Designing a small binder against MntR

The surface that this binder covers on MntR, a transcriptional regulator from Bacillota, is mostly helical. It includes a stretch rich in glutamates, a loop bearing a tyrosine and a serine, and a patch of hydrophobic side chains toward the C-terminus. The binder is a 70-residue miniprotein with two helices joined by a long loop. All structures here are predicted, and every effect on binding is computed from them rather than measured.

Target sequence: MDKIKESGENYLETILILMEKKGSVRSVDIVEELGYSKSSVSRGVNLLKEKGYIEIDSDGYISFTKDGDQAVKRIYERHRILTDFLISLGVPKSVAEDDACKIEHVISEKTMDIIKGMMSK

Starting binder: SPLSPELRRFLEQNKARRRAVRARVRQERAQQGEEPPEEDEAHANGTPEEQKEALARFYALLAKKLGLNQ

Folding the sequences together gives this model.
């Protein structure tokens, strides 16, 4: 299973936020939101398209594919599982959320599966 | 379709964390006379040091839960 890097996660999350705020999203909106160069945004967006997470229409408007929607849900699911795990061990909620955010993109799927197993009981 | 309140909060918190990390790294490097961070570093929810520390705390807790650090 292919994982996207933190850059890909940042772009997917940014597109989702902009979709809610503006209703439609093009690369220029992402450039403005992140303050990155046009070339870097173009490369990141095109990589998401190449991997099948987004589509870009003839006018430049971005939409999520089914895989893109699932990728965002997976990112959030990992965050929730890690946060809840840390809370179950006695970590205060705000600390658990912060720690989960810092580690969720580097934890292996195997480690996540073990944690899910511990949490489902 | 509108985002769930929980997902929206998660996304906004991540955005805020990434911006704060970028600002901290820029400030620290400027004070040390170093080049500003690369854009790849701007995608992170923590500095490499912060991420390493969080991961170490996580593995310590996991090991304790599993009985490995007695």

Every mutation is in the binder, and the residues it touches belong to the target. Each trial is compared with the running best, initially the starting binder.

Trial 1. Binder Arg22, in the first helix, hydrogen bonds to the backbone of Leu34 and rests against Tyr36. What happens on changing arginine 22 to lysine?

Prediction: Computed affinity is about the same, and the mutation is not kept. Lysine makes no lasting contact with the target, which suggests that the arginine's contacts contribute little here.

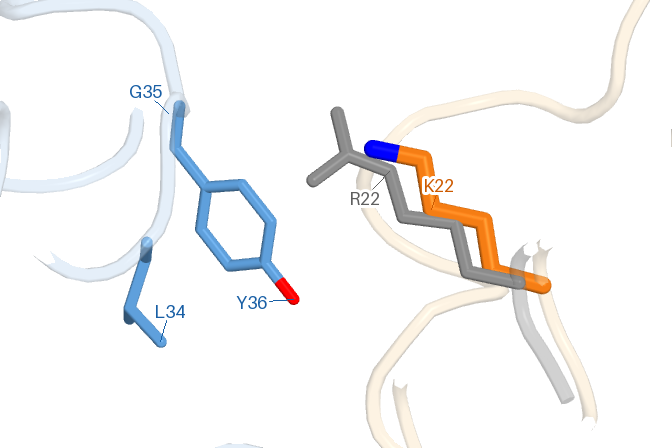
Arginine 22 to lysine near target Leu34, Gly35 and Tyr36, with the old side chain gray, the new one orange and the target blue. Only one of the repeated predictions is pictured each time, with dashes for its possible hydrogen bonds; the text goes by what most predictions agree on, which may be fewer bonds.

Trial 2. Binder Phe10, also in the first helix, lies against Ile75, Tyr76 and His79. How does phenylalanine 10 to leucine fare?

Prediction: Predicted affinity falls sharply, so phenylalanine stays. The binder shifts, leucine meets Arg80 instead, and the salt bridge from binder Arg9 to Glu97 breaks. The broad, flat ring probably seats the helix against the target's rings in a way that the smaller leucine cannot.

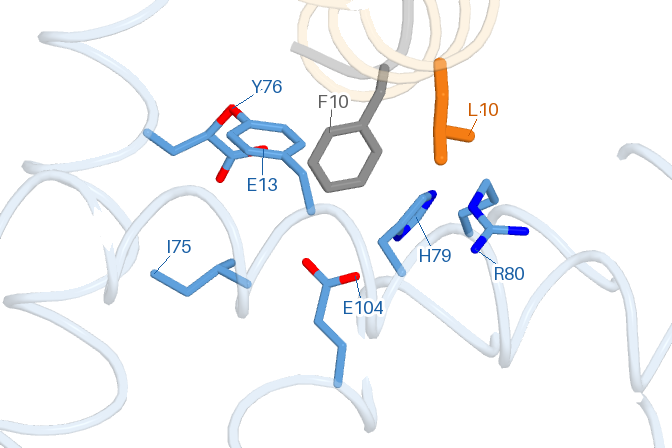
Phenylalanine 10 to leucine, with target residues including Ile75, Tyr76, His79 and Arg80.

Trial 3. In the binder's loop, Glu39 touches Tyr36 and hydrogen bonds to Ser40 and the backbone of Ser37. What does glutamate 39 to threonine do?

Prediction: The calculation has no real preference, and glutamate remains. Threonine only grazes Ser40, but the first helix gains contacts with Glu104 and His105, which may offset the loss.

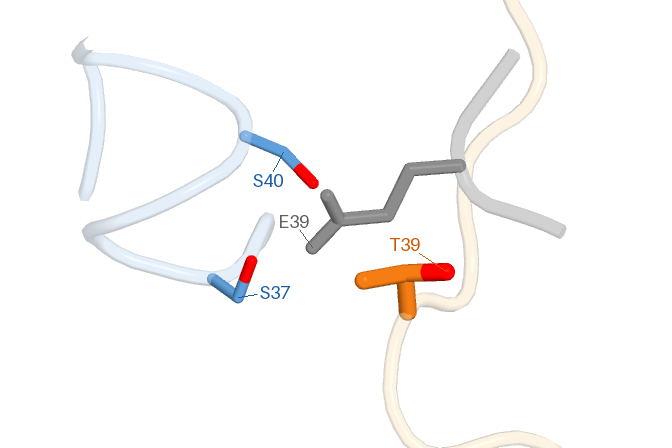
Glutamate 39 to threonine near target Ser37 and Ser40, with the old binder overlaid on the new pose.

Trial 4. Binder Asn14, in the first helix, hydrogen bonds to Glu13. What follows from asparagine 14 to tryptophan?

Prediction: The variant underperforms in silico and is dropped. Tryptophan leans on Glu13 without the hydrogen bond, and binder Arg18 loses its salt bridge to the same glutamate. A bulky, largely nonpolar ring seems a poor partner for this acidic spot.

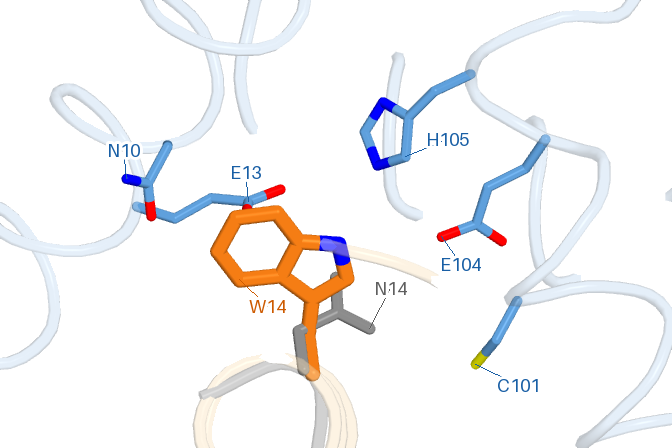
Asparagine 14 to tryptophan among target Asn10, Glu13, Cys101, Glu104 and His105.

Trial 5. Binder Glu12 brushes Ile17, while in the second helix Leu55 touches Ile103 and Val106, and Lys65 touches Leu89. What if glutamate 12 to serine, leucine 55 to valine and lysine 65 to arginine are combined?

Prediction: The set is disfavored by the calculation and discarded. The pose moves, serine has no stable partner, valine keeps only Ile103, and arginine adds Met118. Shortening the hydrophobic side chain at 55 may be costly, but no mutation is tested alone.

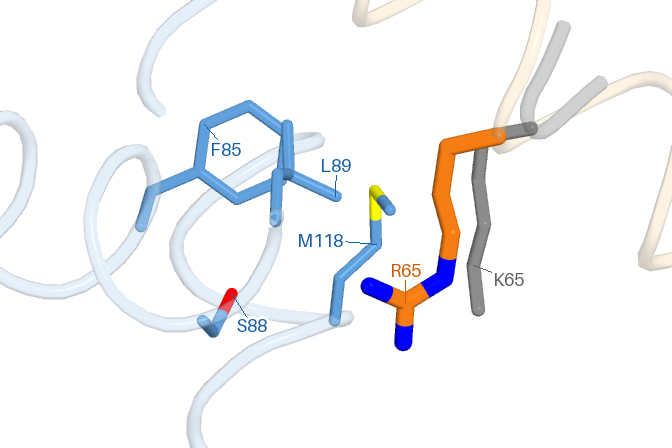
Lysine 65 to arginine beside target Phe85, Ser88, Leu89 and Met118.

Trial 6. Binder Asn14 bonds to Glu13 and Glu39 to the Ser37 region, while His43 in the loop lies among Glu6, Ser7, Asn10, Tyr11 and Tyr36. How do asparagine 14 to arginine, glutamate 39 to aspartate and histidine 43 to alanine fare together?

Prediction: Predicted affinity rises, and this becomes the running best. Arginine forms salt bridges with Glu9, Glu13 and Glu104. Aspartate retains the glutamate's partners and adds a hydrogen bond to Ser37. Alanine keeps only Ser7 and Asn10, while nearby binder Asp40 gains a bond to Ser7. A positive charge among glutamates and a better-fitting loop are both plausible reasons, and the trial cannot separate them.

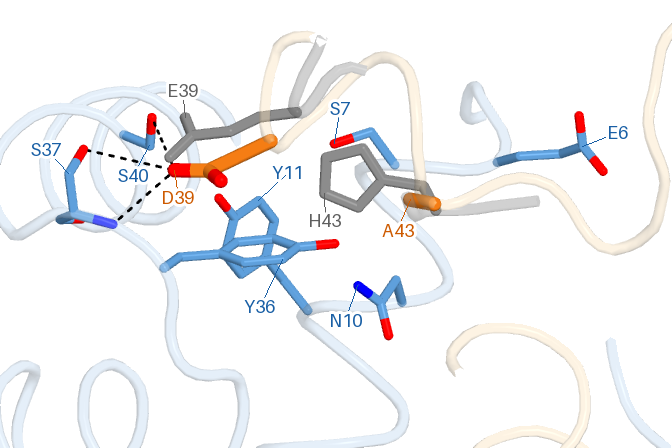
Histidine 43 to alanine and glutamate 39 to aspartate, with target residues including Ser7, Asn10, Tyr36, Ser37 and Ser40.

Trial 7. Binder Asn45, in the loop, touches Cys101 and bonds through its backbone to Glu6. What is the effect of asparagine 45 to leucine?

Prediction: Leucine outperforms asparagine in silico and joins the running best. It still lies against Cys101, although the bonds to Glu6 from this position and from binder Gln51 disappear. A nonpolar side chain may suit the cysteine better, but the contacts alone do not explain the gain.

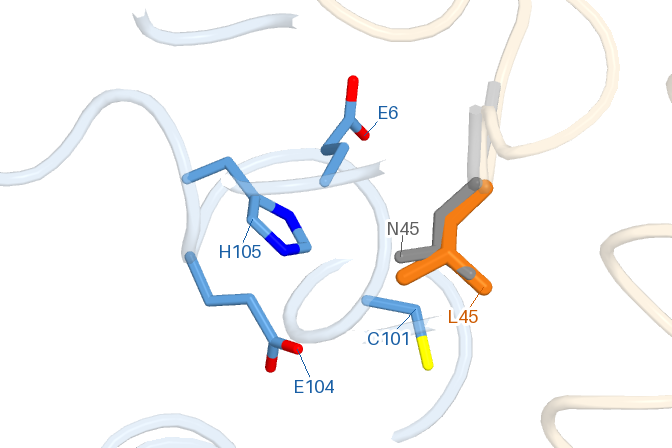
Asparagine 45 to leucine near target Glu6, Cys101, Glu104 and His105.

Trial 8. Binder Leu11, in the first helix, nestles against Glu13, Leu16 and Ile17. How does leucine 11 to tryptophan compare?

Prediction: Predicted affinity is lower, so leucine stays. Tryptophan keeps those partners and reaches Val72, Ile75 and Tyr76, but binder Phe10 loses Ile75. The larger ring probably crowds its neighbor, so touching more of the target need not mean fitting it better.

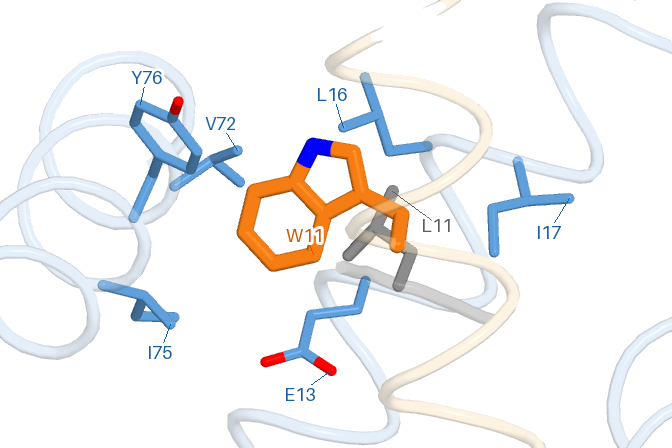
Leucine 11 to tryptophan among target Glu13, Leu16, Ile17, Val72, Ile75 and Tyr76.

Trial 9. Binder Lys15 touches Ile17 and pairs with Glu33, but sits near the similarly charged Lys21. Binder Ala44 skims Glu6, and Gln51 rests on Lys102. What comes of lysine 15 to leucine, alanine 44 to threonine and glutamine 51 to lysine?

Prediction: The calculation favors the combination, which becomes the running best. Leucine lies against Ile17 and Glu33 with no charge to repel Lys21, and binder Arg19 takes over the salt bridge to Glu33. Threonine hydrogen bonds to Glu6, and the new lysine forms a salt bridge with it. Better charge matching is a likely reason, though the credit belongs to the set.

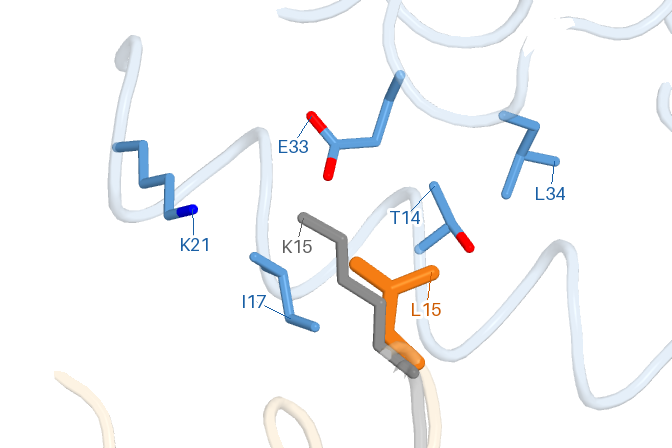
Lysine 15 to leucine near target Thr14, Ile17, Lys21, Glu33 and Leu34.

Trial 10. Binder Ala23, Lys64 and Asn69 have no regular contact with the target. What about alanine 23 to valine, lysine 64 to arginine and asparagine 69 to aspartate?

Prediction: Computed affinity hardly moves, and the running best stands. The replacements also stay clear of the target, which probably explains why.

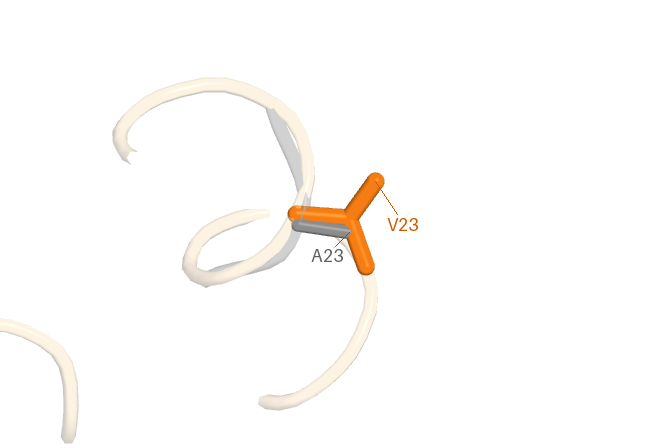
Alanine 23 to valine, with no target residue near enough to draw.

Trial 11. Binder Phe58, in the second helix, sits among Leu82, Phe85, Ile103, Ile107, Thr111 and Ile115. What does phenylalanine 58 to tryptophan bring?

Prediction: The two perform about equally in silico, and phenylalanine is retained. Tryptophan gains Leu86 but gives up Leu82 and Thr111, while binder Leu62 and Leu66 lose Phe85 and Met118, respectively. The patch seems to accept either ring, trading some contacts for others.

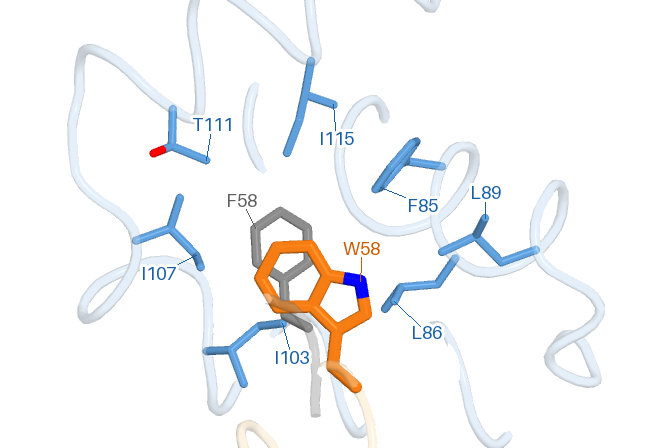
Phenylalanine 58 to tryptophan, with target residues including Phe85, Leu86, Ile103, Ile107 and Ile115.

Trial 12. Binder Pro2 just reaches Glu20, Lys52 has no steady partner, and Leu62 touches Phe85 and Met118. How do proline 2 to arginine, lysine 52 to alanine and leucine 62 to methionine fare?

Prediction: Predicted affinity holds level, and none is adopted. Arginine only grazes Glu20, alanine stays out of contact, and methionine keeps Phe85 but loses Met118. Another flexible hydrophobic side chain appears tolerable at 62.

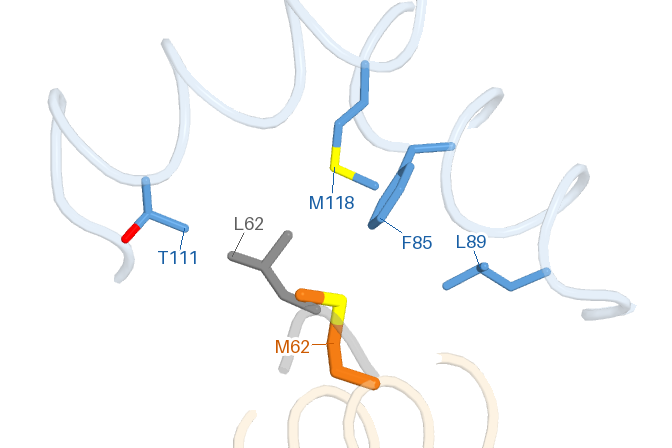
Leucine 62 to methionine near target Phe85, Leu89, Thr111 and Met118.

Trial 13. Binder Phe10 lies against Ile75, Tyr76 and His79, Leu11 against Glu13, Leu16 and Ile17, and Glu50 against Lys102. What results from phenylalanine 10 to lysine, leucine 11 to phenylalanine and glutamate 50 to tyrosine?

Prediction: The variant is strongly disfavored by the calculation and is set aside. Its placement on the target is too uncertain for new contacts to be read. Losing the ring at 10 and enlarging 11 echo trials 2 and 8, but no single mutation can be blamed.

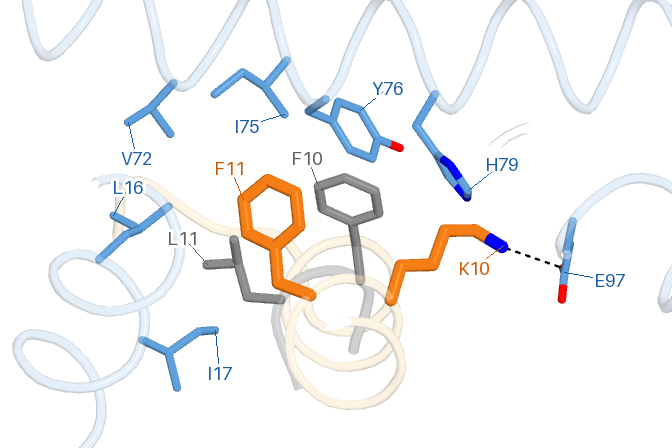
Leucine 11 to phenylalanine and phenylalanine 10 to lysine, with target residues including Leu16, Ile17, Ile75, Tyr76 and His79.

Trial 14. Binder Pro2 skims Glu20, while Ala16 and Lys52 make no lasting contact. What happens with proline 2 to arginine, alanine 16 to glutamate and lysine 52 to alanine?

Prediction: The variant ties with the running best in silico and is not kept. Position 2 bonds to Glu20 through its backbone, which need not depend on arginine's charge, and the other two remain unengaged.

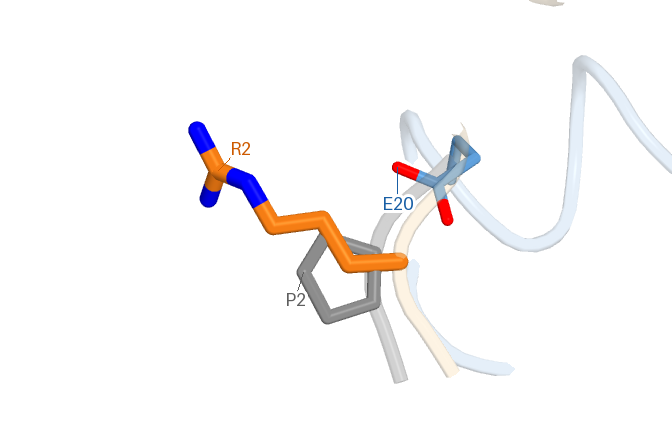
Proline 2 to arginine beside target Glu20.

Trial 15. Binder Glu35 and Glu38, in the loop, lack steady target partners, as does Lys52. What do glutamate 35 to proline, glutamate 38 to threonine and lysine 52 to alanine change?

Prediction: Computed affinity is essentially unchanged, so the running best remains. None of the replacements engages the target. Binder Asp40 loses its contacts with Ser7 and Tyr11, apparently at little cost.

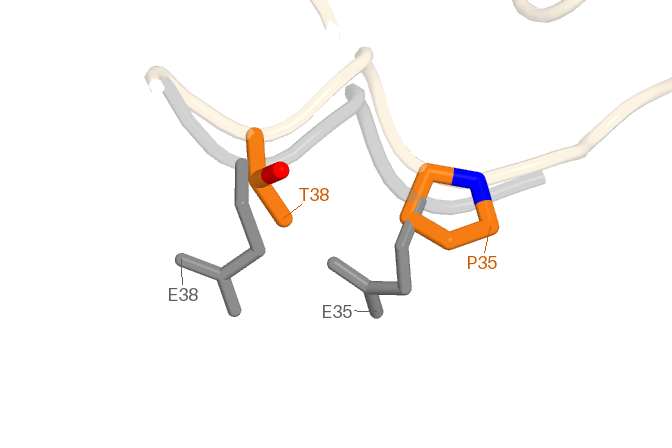
Glutamate 35 to proline and glutamate 38 to threonine, with no target residue within drawing range.

Trial 16. Binder Pro2 lightly touches Glu20, and Gln27 and Lys52 stay off the interface. How do proline 2 to arginine, glutamine 27 to alanine and lysine 52 to alanine compare?

Prediction: The calculation neither favors nor disfavors them, and they are left out. Arginine scarcely meets Glu20 and neither alanine contacts the target, so these positions seem peripheral.

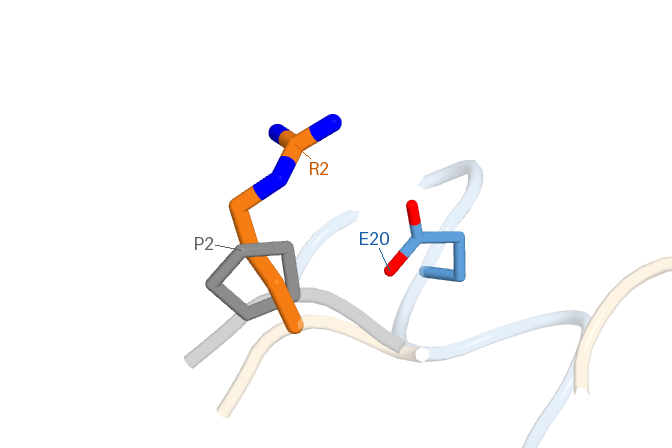
Proline 2 to arginine next to target Glu20.

The overall best design comes from trial 9 and carries the mutations of trials 6, 7 and 9. Its predicted affinity is far higher than that of the starting binder, and its interface is modelled with confidence.

Final binder: SPLSPELRRFLEQRLARRRAVRARVRQERAQQGEEPPEDDEAATLGTPEEKKEALARFYALLAKKLGLNQ

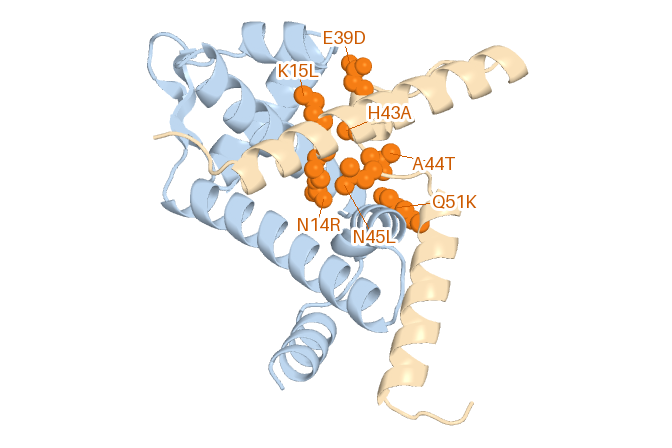
The whole final complex, with the target pale blue, the binder pale orange and side chains that differ from the start as orange spheres.

On this target, the predictions favor a first helix anchored by phenylalanine at binder position 10, against Ile75, Tyr76 and His79, and by leucine at 11, against Leu16 and Ile17. Around these, the binder's arginines at 8, 14, 17, 18 and 19 meet the target's acidic side chains, while leucine at 15 avoids placing a positive charge near Lys21.

In the binder's loop, the favored design has aspartate at 39 for the target's serines, a small residue at 43 and leucine at 45 beside Cys101. Threonine at 44 and lysine at 51 engage Glu6. Of the adopted mutations, only the leucine at 45 is supported by a trial of its own. The second helix covers the hydrophobic patch with leucine at 55, an aromatic ring at 58 and leucine or methionine at 62.

The predictions argue against giving up the ring at 10, putting tryptophan at 11 or 14 and, less certainly, shortening 55. Mutations away from the interface leave predicted affinity much as it is.